Biochemist: The target is a glutathione S-transferase C-terminal domain-containing protein from Alphaproteobacteria, possibly just one domain of it.

Target sequence: KYRRQDWYPTEAPEEAAVVQWLMVAESEIARGPNDARLHDKFGYQIDVAGARAKAGRILEVLEQHLSTRDWLEVGRPTIADIACFPYVALSHEGGVSLEPYRAVRGWVDRIKALPDFTPMPAI

Starting antibody Fv: VH: QVQLQQPGAELVKPGASVKMSCKASGYTSIDDAMTWVKQRPGQGLEWIGDIILVIGFKNYNEKFKSKATLTVDTSSSTAYMQLRSLTSEDSAVYYCARSVWLHLLLDPRIVYWGQGTSVTVSS VL: DIVLTQSPVSLAVSLGQRATISCRASESVEKLGFDYMYWYQQKPGQAPKLLIYRASNLASGIPARFSGSGSRTDFTLTIHPVEADDVATYYCQQSLFFLQTFGGGTKLEIK

Predicted starting complex, target first:
């Protein structure tokens, strides 16, 4: 079981790294896989080809980053992982498969194995 | 625009459990968190905990960890809180509130509140 | 946990005058250049309503006669001019690192 401080590091370099991933979740992940999902599942008027292209780019960044890491930052689960996880895990609902992204799939599996995690059925 | 519907009142006996609902209008967004707050008659607000709806991640006030259990049914857009081993100290109004915490992890604010469920524990 | 102490517990203010409500945090609520302090209004029988976020930002739909100020540990909600509709209890709240606490509340009355 992880303490509150484990989820949000307070030392400046670690805090900044975690915050940068929170910004990625709100930007590249939201505009890529989440927008594609909003189009496909909920009918939103979105440039879905653009969203899928953005999804491919951020998933490749995540794949490269996670190829040498179990977690996004600090060597343990943080709110960076929790914030980035849902839209990535549900990217298939926007027509973006995780099949090419072995490190990303491994990271998704590690998050699903966390003790306080109860995923939606589609994850 | 989000509306949260809570039952108005629950009358329960000491030692029993109660499970109360909070139904969001429309659908459950993957970036939603549901916050639960207690208010005893004539007293202030007390945070119980949060649940991130898409992943079931729960964040409890330590004071309530043995008292409350937060769950979600995403198919019905309904969050639940179960209170166990009820005593007169659990007699209170319980609010649910919706946060958009994944987008605003750096600036979480509680905008959408239910009207509260009044729980009365009496012998 | 960060303890929030509001003062006064209650105040009575004449219509058109200024109401000032203080909230003091036991630890700084500042991170990354922002103060994670929030203010809510609660009228009898109603749910709380967000007034101010991040110390000094007015929430959507809230009249400009409400303002917030302060930093780190000392925060103030100001209502000027006070109107009859402002009779309510006011709560400060901090939300740092997914750990939320509320102040004890300040009841505003018209004298």
């Amino acid at each position: 079981k992880y303490r509150r401080q484990d989820w949000y590091p307070t030392e400046a370099p670690e805090e900044a790294a975690v915050v940068q991933w929170l910004m990625v979740a709100e930007s590249e992940i939201a505009r890529g896989p989440n927008d594609a999902r909003l189009h496909d599942k909920f009918g939103y008027q979105i440039d879905v080809a653009g969203a899928r292209a953005k999804a491919g780019r951020i998933l490749e960044v995540l794949e490269q980053h996670l190829s040498t890491r179990d977690w996004l930052e600090v060597g343990r689960p943080t709110i960076a992982d929790i914030a980035c996880f849902p839209y990535v895990a549900l990217s298939h609902e926007g027509g973006v498969s995780l099949e090419p992204y072995r490190a990303v799939r491994g990271w998704v599996d590690r998050i699903k194995a966390l003790p306080d995690f109860t995923p939606m059925p589609a994850i | 625009q989000v509306q949260l519907q809570q039952p108005g009142a629950e009358l329960v006996k000491p030692g029993a459990s109660v499970k109360m609902s909070c139904k969001a209008s429309g659908y459950t967004s993957i970036d939603d968190a549901m916050t639960w707050v207690k208010q005893r008659p004539g007293q202030g607000l007390e945070w119980i905990g949060d649940i991130i709806l898409v992943i079931g991640f729960k964040n409890y006030n330590e004071k309530f960890k043995s008292k409350a259990t937060l769950t979600v049914d995403t198919s019905s857009s309904t969050a639940y809180m179960q209170l166990r081993s009820l005593t007169s100290e659990d007699s209170a109004v319980y609010y649910c509130a919706r946060s958009v915490w994944l987008h605003l992890l750096l600036d979480p604010r509680i905008v959408y509140w239910g009207q509260g469920t009044s729980v009365t524990v009496s012998s | 946990d960060i303890v929030l102490t509001q003062s006064p517990v209650s105040l009575a203010v004449s219509l058109g005058q200024r109401a000032t409500i203080s909230c003091r945090a036991s630890e700084s609520v500042e991170k990354l250049g922002f103060d994670y302090m929030y203010w809510y209004q609660q009228k009898p029988g109603q749910a709380p309503k967000l007034l101010i976020y991040r110390a000094s930002n007015l929430a959507s739909g809230i009249p400009a006669r409400f303002s917030g100020s302060g930093s780190r540990t000392d925060f103030t909600l100001t209502i000027h001019p006070v109107e009859a509709d402002d009779v309510a209890t006011y709560y400060c709240q901090q939300s740092l690192f997914f750990l939320q606490t509320f102040g004890g509340g300040t009841k505003l009355e018209i004298k």

Where is the site?

Structural biologist: It spans helical residues, including the target's V19, L22, E26, I79, I82 and Y87, and loops bearing W7, Y8 and the stretch from P115 to I123. Numbering runs sequentially along each chain. All structures and binding outcomes here are computed, not measured.

Biochemist: The starting design is our template. What happens with heavy-chain I30N in CDR-H1 plus light-chain K31R in CDR-L1?

Structural biologist: Predicted binding is about unchanged, so the template stays. Heavy-chain I30 rests against the target's P86, Y87 and L90, whereas asparagine only grazes R37 and F42, and heavy-chain Y27 loses the target's F42. The light-chain arginine settles against the target's Y8. Gain and loss may cancel, or neither may matter much.

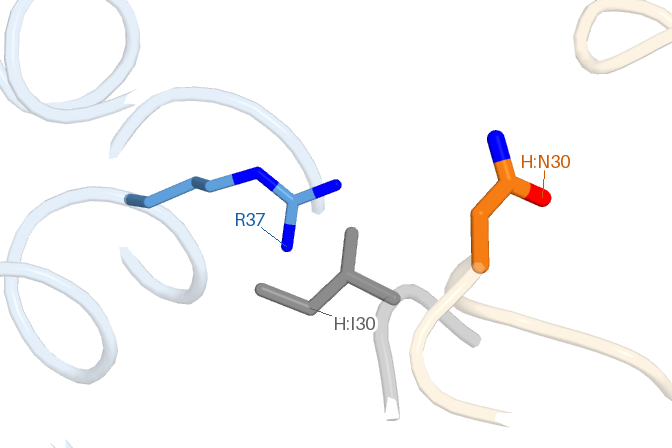
Heavy-chain I30N near target R37, with the old binder overlaid on the new pose; close-ups show old side chains in gray, new in orange and target residues in blue. Here and below, any dashes link polar atoms that lie close in one sampled model; a bond that most other predictions lack is treated as absent in the text.

Biochemist: And heavy-chain D31N, also in CDR-H1?

Structural biologist: It is predicted to impair binding. The aspartate just brushes the target's Y87, while the amide finds no lasting partner. The pose moves, and light-chain F97 loses the target's T10. Since size hardly changes, the missing charge may be responsible.

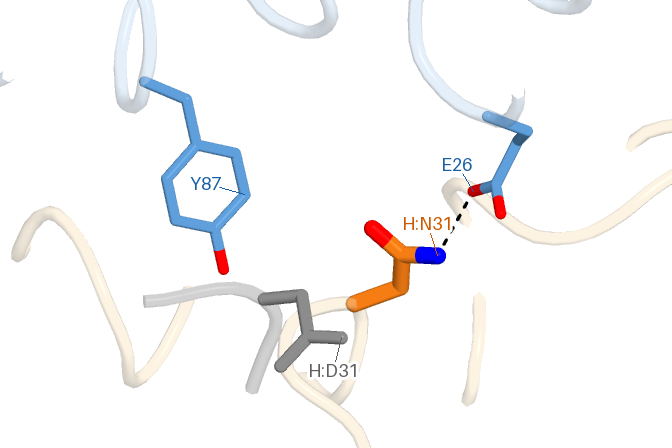
Heavy-chain D31N with target E26 and Y87.

Biochemist: What about light-chain L32F in CDR-L1 with L96I in CDR-L3?

Structural biologist: The pair makes little difference to predicted binding and is not kept. Phenylalanine covers the target's V19 as leucine does, suggesting either hydrophobe serves. Position 96 gives up only a faint touch on the target's R4.

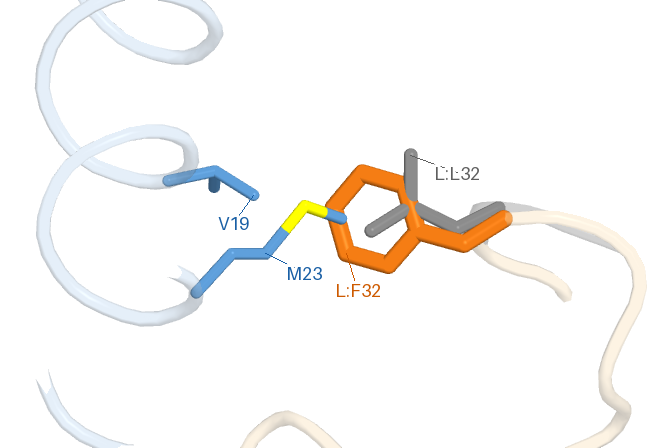
Light-chain L32F with target V19 and M23, the old binder overlaid on the new pose.

Biochemist: How does heavy-chain F57S, in CDR-H2, fare?

Structural biologist: This mutation is predicted to impair binding severely. The phenyl ring lies against the target's W7, and with serine the antibody cannot be placed reliably. A small polar group presumably cannot replace that aromatic surface.

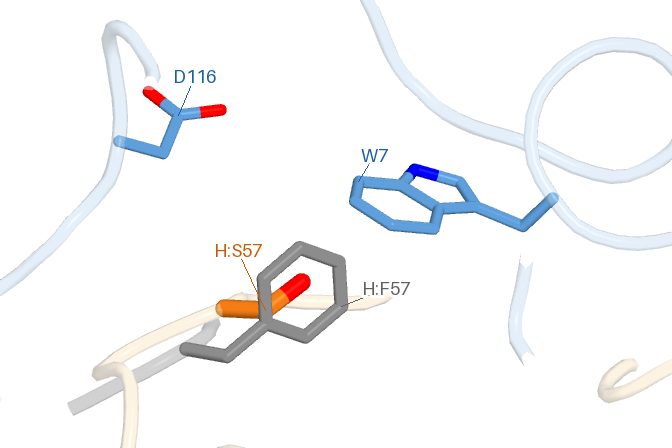
Heavy-chain F57S with target W7 and D116.

Biochemist: And its neighbor, heavy-chain K58Q?

Structural biologist: The prediction is that it impairs binding. Lysine skims the target's D116 and T118, but glutamine reaches only T118, and light-chain F97 again loses the target's T10. A positive charge may be useful near that aspartate, although no salt bridge is seen.

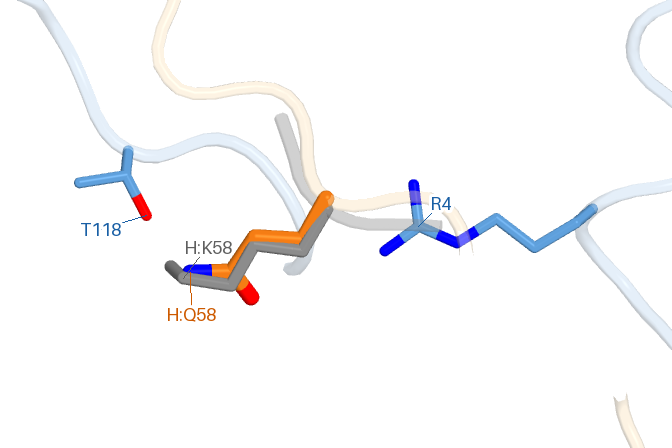
Heavy-chain K58Q with target R4 and T118.

Biochemist: What does heavy-chain I55H do in the same loop?

Structural biologist: It is expected to impair binding greatly. Isoleucine nestles against the target's F85, P86 and F117, while the histidine mutant has no dependable pose. A flat, polar ring probably suits this greasy patch poorly.

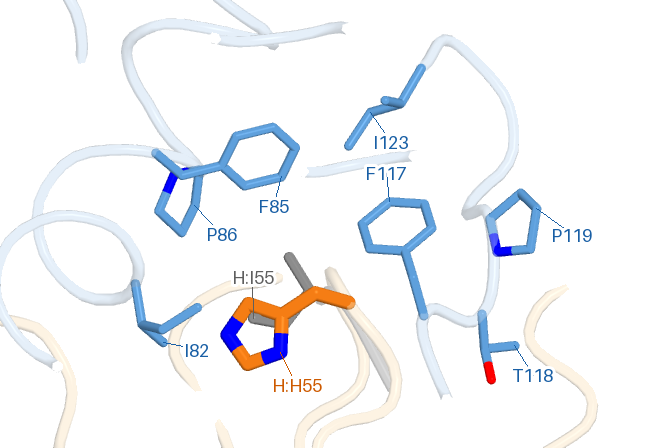
Heavy-chain I55H with target I82, F85, P86, F117, T118, P119 and I123.

Biochemist: And heavy-chain V54N beside it?

Structural biologist: That too is predicted to impair binding sharply. Valine makes only glancing contact with the target's L90, M120 and I123, yet asparagine leaves the pose uncertain. Valine may fit those nonpolar surroundings or shape the loop in a way asparagine cannot.

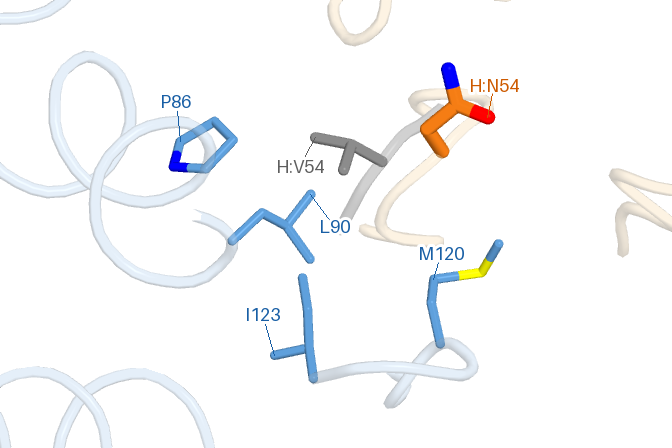
Heavy-chain V54N with target P86, L90, M120 and I123.

Biochemist: What comes of light-chain L99I, in CDR-L3?

Structural biologist: Binding is predicted to hold steady, and the template stands. Both isomers lean on the target's R4, so the position of the branch seems unimportant.

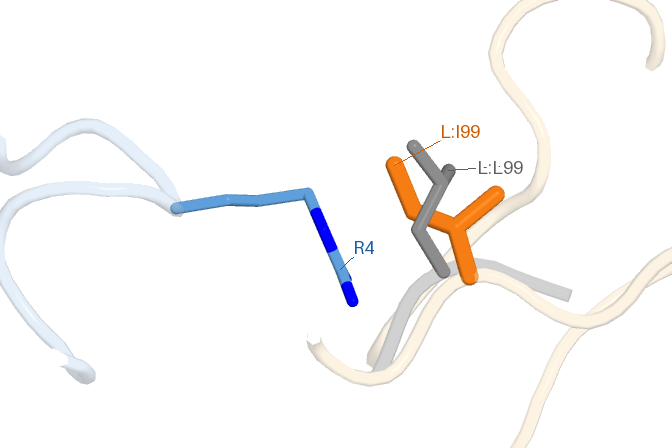
Light-chain L99I with target R4.

Biochemist: How about light-chain A59H in CDR-L2 together with F98L in CDR-L3?

Structural biologist: No real change in binding is predicted, so neither is adopted. Position 59 has no persistent target contact either way, and leucine keeps phenylalanine's contact with the target's I79, which apparently needs no ring. Light-chain F97 loses the target's T10 here as well, so that loss alone is unlikely to explain the earlier setbacks.

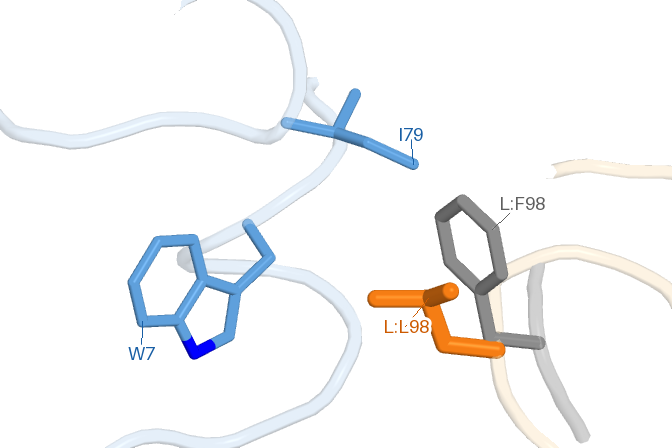
Light-chain F98L with target W7 and I79.

Biochemist: Moving to CDR-H3, what about heavy-chain L106R?

Structural biologist: The arginine is predicted to impair binding. Leucine sits against the target's L22, whereas arginine turns to E26 and forms a salt bridge. The ion pair, which must compete with water, seemingly does not repay the lost hydrophobic contact.

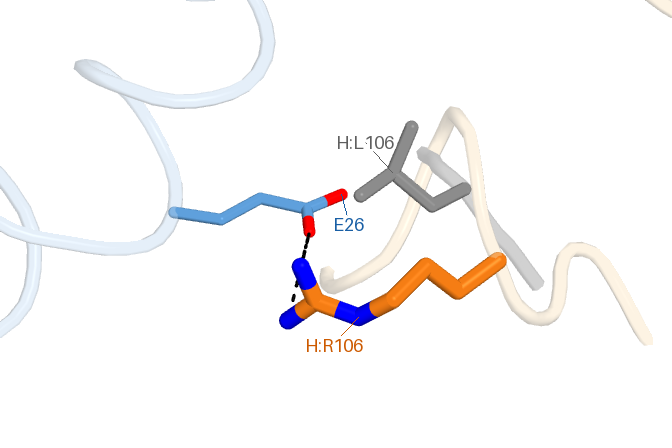
Heavy-chain L106R with target E26, the old binder overlaid on the new pose.

Biochemist: Back in CDR-H1, what does heavy-chain D31H give?

Structural biologist: Histidine is expected to impair binding, and no trustworthy pose emerges. Aspartate's light touch on the target's Y87 hardly explains that. Both replacements here remove a negative charge, which may help maintain the loop or its approach to the target.

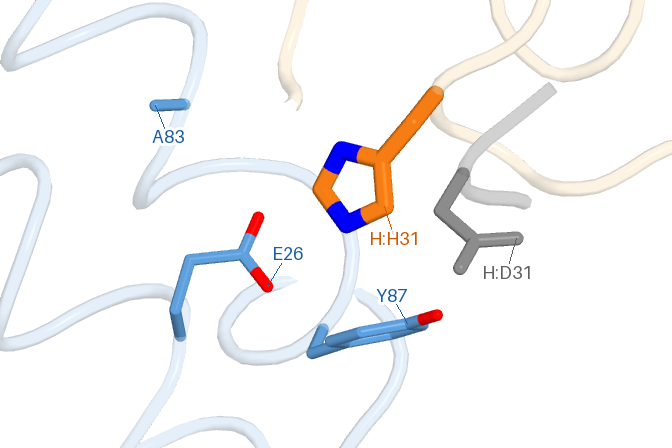
Heavy-chain D31H with target E26, A83 and Y87.

Biochemist: And heavy-chain I52F, in CDR-H2?

Structural biologist: It is predicted to improve binding greatly, and this mutant becomes the template. The residue itself only trades a slight touch on the target's I82 for one on M120, but the pose shifts. Heavy-chain K58 now presses against the target's D116, and heavy-chain L104 against L22 and E26, while heavy-chain I55 lets go of F85. The larger ring plausibly acts indirectly, by reseating the loops.

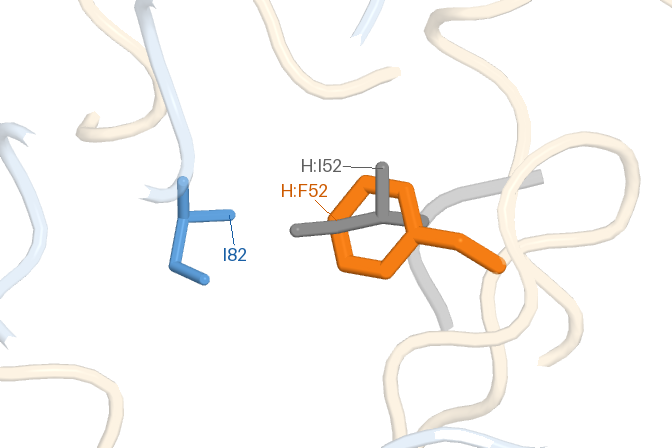
Heavy-chain I52F with target I82.

Biochemist: On that template, what do heavy-chain H103F and L104R do in CDR-H3?

Structural biologist: Together they are predicted to impair binding, so neither is retained. Position 103 grazes the target's E26 with either ring. Arginine 104 keeps the backbone hydrogen bond to E26 and adds a salt bridge, but gives up leucine's contact with L22. Elsewhere, heavy-chain G56 gains a hydrogen bond to the target's T118, and light-chain E27 a salt bridge to R4. The added polar contacts do not rescue the mutant, and neither mutation can be blamed individually.

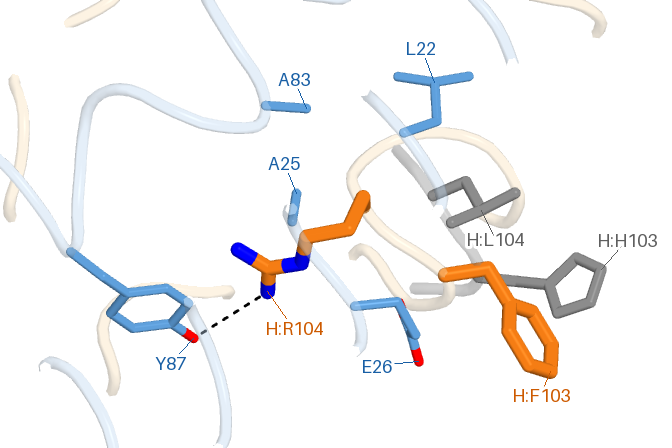
Heavy-chain L104R and H103F with target L22, A25, E26, A83 and Y87.

Biochemist: What about heavy-chain Y27L, in CDR-H1?

Structural biologist: Predicted binding stays much the same, as does the template. In this pose neither residue holds a steady contact with the target, which probably explains the indifference.

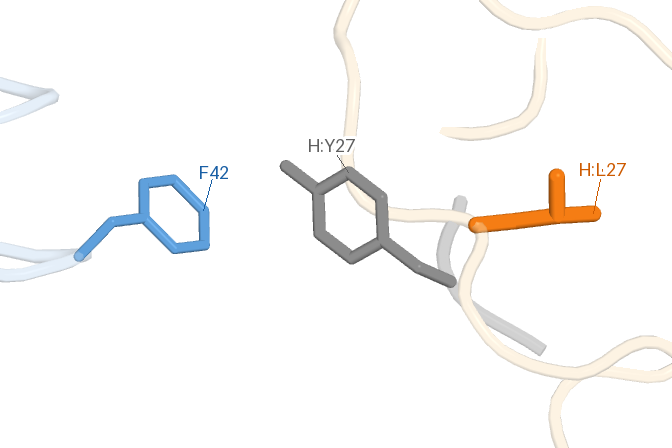
Heavy-chain Y27L with target F42.

Biochemist: And heavy-chain L104R combined with light-chain F97L, in CDR-L3?

Structural biologist: This combination is predicted to improve binding and becomes the template. Arginine leaves the target's L22 and lies along A25, E26, A83 and Y87, hydrogen-bonding to Y87. Its long stem and polar tip seem suited to that mixed surface. Light-chain leucine 97 preserves the contact with the target's Y8, and heavy-chain E62 gains a salt bridge to R3. Neither mutation appears alone, and L104R fares differently beside H103F, so the credit belongs to the pair.

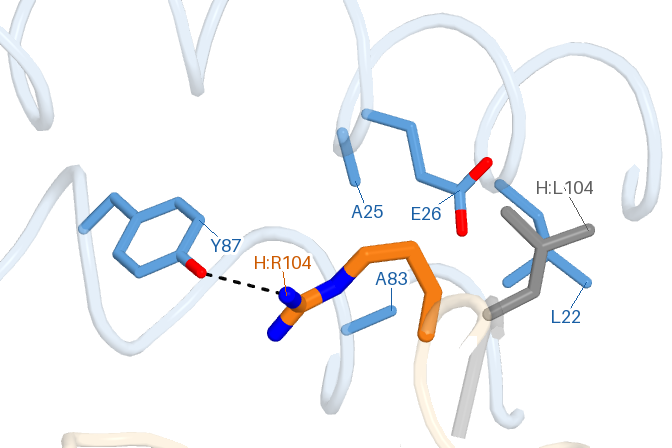
Heavy-chain L104R with target L22, A25, E26, A83 and Y87.

Biochemist: What follows from heavy-chain F57Y plus light-chain L32N?

Structural biologist: They are predicted to impair binding drastically. In the template, heavy-chain F57 fits among the target's W7, I82, D116 and F117, and light-chain L32 covers V19. The mutant yields no credible pose. Each mutation brings a polar group to a largely hydrophobic contact, so either or both could be responsible.

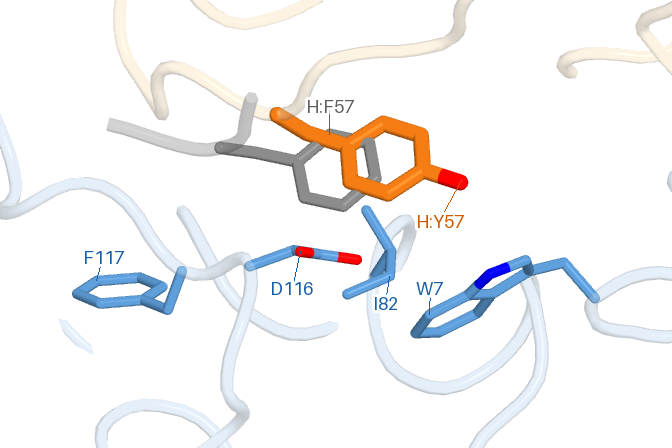
Heavy-chain F57Y with target W7, I82, D116 and F117.

Biochemist: And heavy-chain V54L?

Structural biologist: Conservative as it looks, it is predicted to impair binding heavily. Valine's light contacts with the target's L90, M120 and I123 become equally light ones with R37 and M120. Heavy-chain E62 loses its salt bridge to the target's R3, framework residue heavy-chain T74 slides from P121 to M120, and heavy-chain K58 swaps packing for a hydrogen bond at T118. Since asparagine also fares badly, valine's compact, beta-branched shape may matter more than hydrophobicity alone.

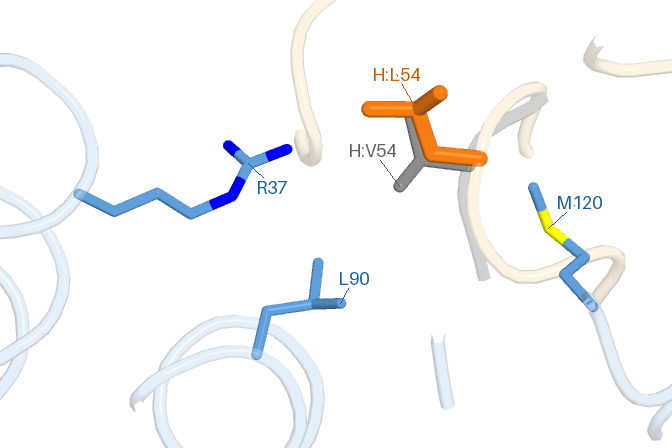
Heavy-chain V54L with target R37, L90 and M120.

Biochemist: Which design is best overall?

Structural biologist: The one carrying heavy-chain I52F and L104R with light-chain F97L. It is predicted to bind far better than the starting antibody, and its interface is modelled with confidence.

Final sequence: VH: QVQLQQPGAELVKPGASVKMSCKASGYTSIDDAMTWVKQRPGQGLEWIGDIFLVIGFKNYNEKFKSKATLTVDTSSSTAYMQLRSLTSEDSAVYYCARSVWLHRLLDPRIVYWGQGTSVTVSS VL: DIVLTQSPVSLAVSLGQRATISCRASESVEKLGFDYMYWYQQKPGQAPKLLIYRASNLASGIPARFSGSGSRTDFTLTIHPVEADDVATYYCQQSLLFLQTFGGGTKLEIK

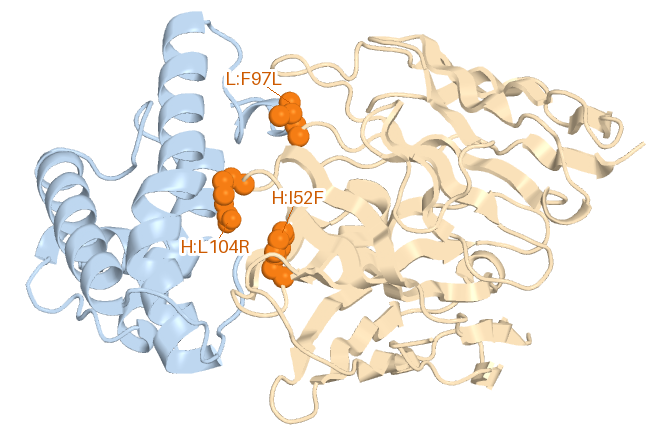
The final complex, with the target in pale blue, the binder in pale orange and side chains that differ from the start as orange spheres.

Biochemist: So what does this target want from a binder?

Structural biologist: Above all, the predictions favor a closely fitted hydrophobic CDR-H2. That means heavy-chain phenylalanine at 52, valine at 54, isoleucine at 55 against the target's F85, P86, F117 and I123, and phenylalanine at 57 against W7 and I82. Heavy-chain G56 and K58 anchor this loop through backbone hydrogen bonds to the target's T118 and D116.

In CDR-H3, the favored arrangement has heavy-chain L105 against the target's I79, I82 and A83, L106 against L22, and R104 reaching Y87, with that arginine supported only in combination with light-chain L97. Light-chain positions 32, 98 and 99 seem to accept alternative hydrophobes against the target's V19, I79 and R4.

The predictions argue against polar replacements at heavy-chain 54, 55 and 57, extra bulk at 54, and removing the charges of heavy-chain D31 and K58. They also discourage trading contact with the target's L22 for a salt bridge to E26, as both mutants that do so are predicted to impair binding.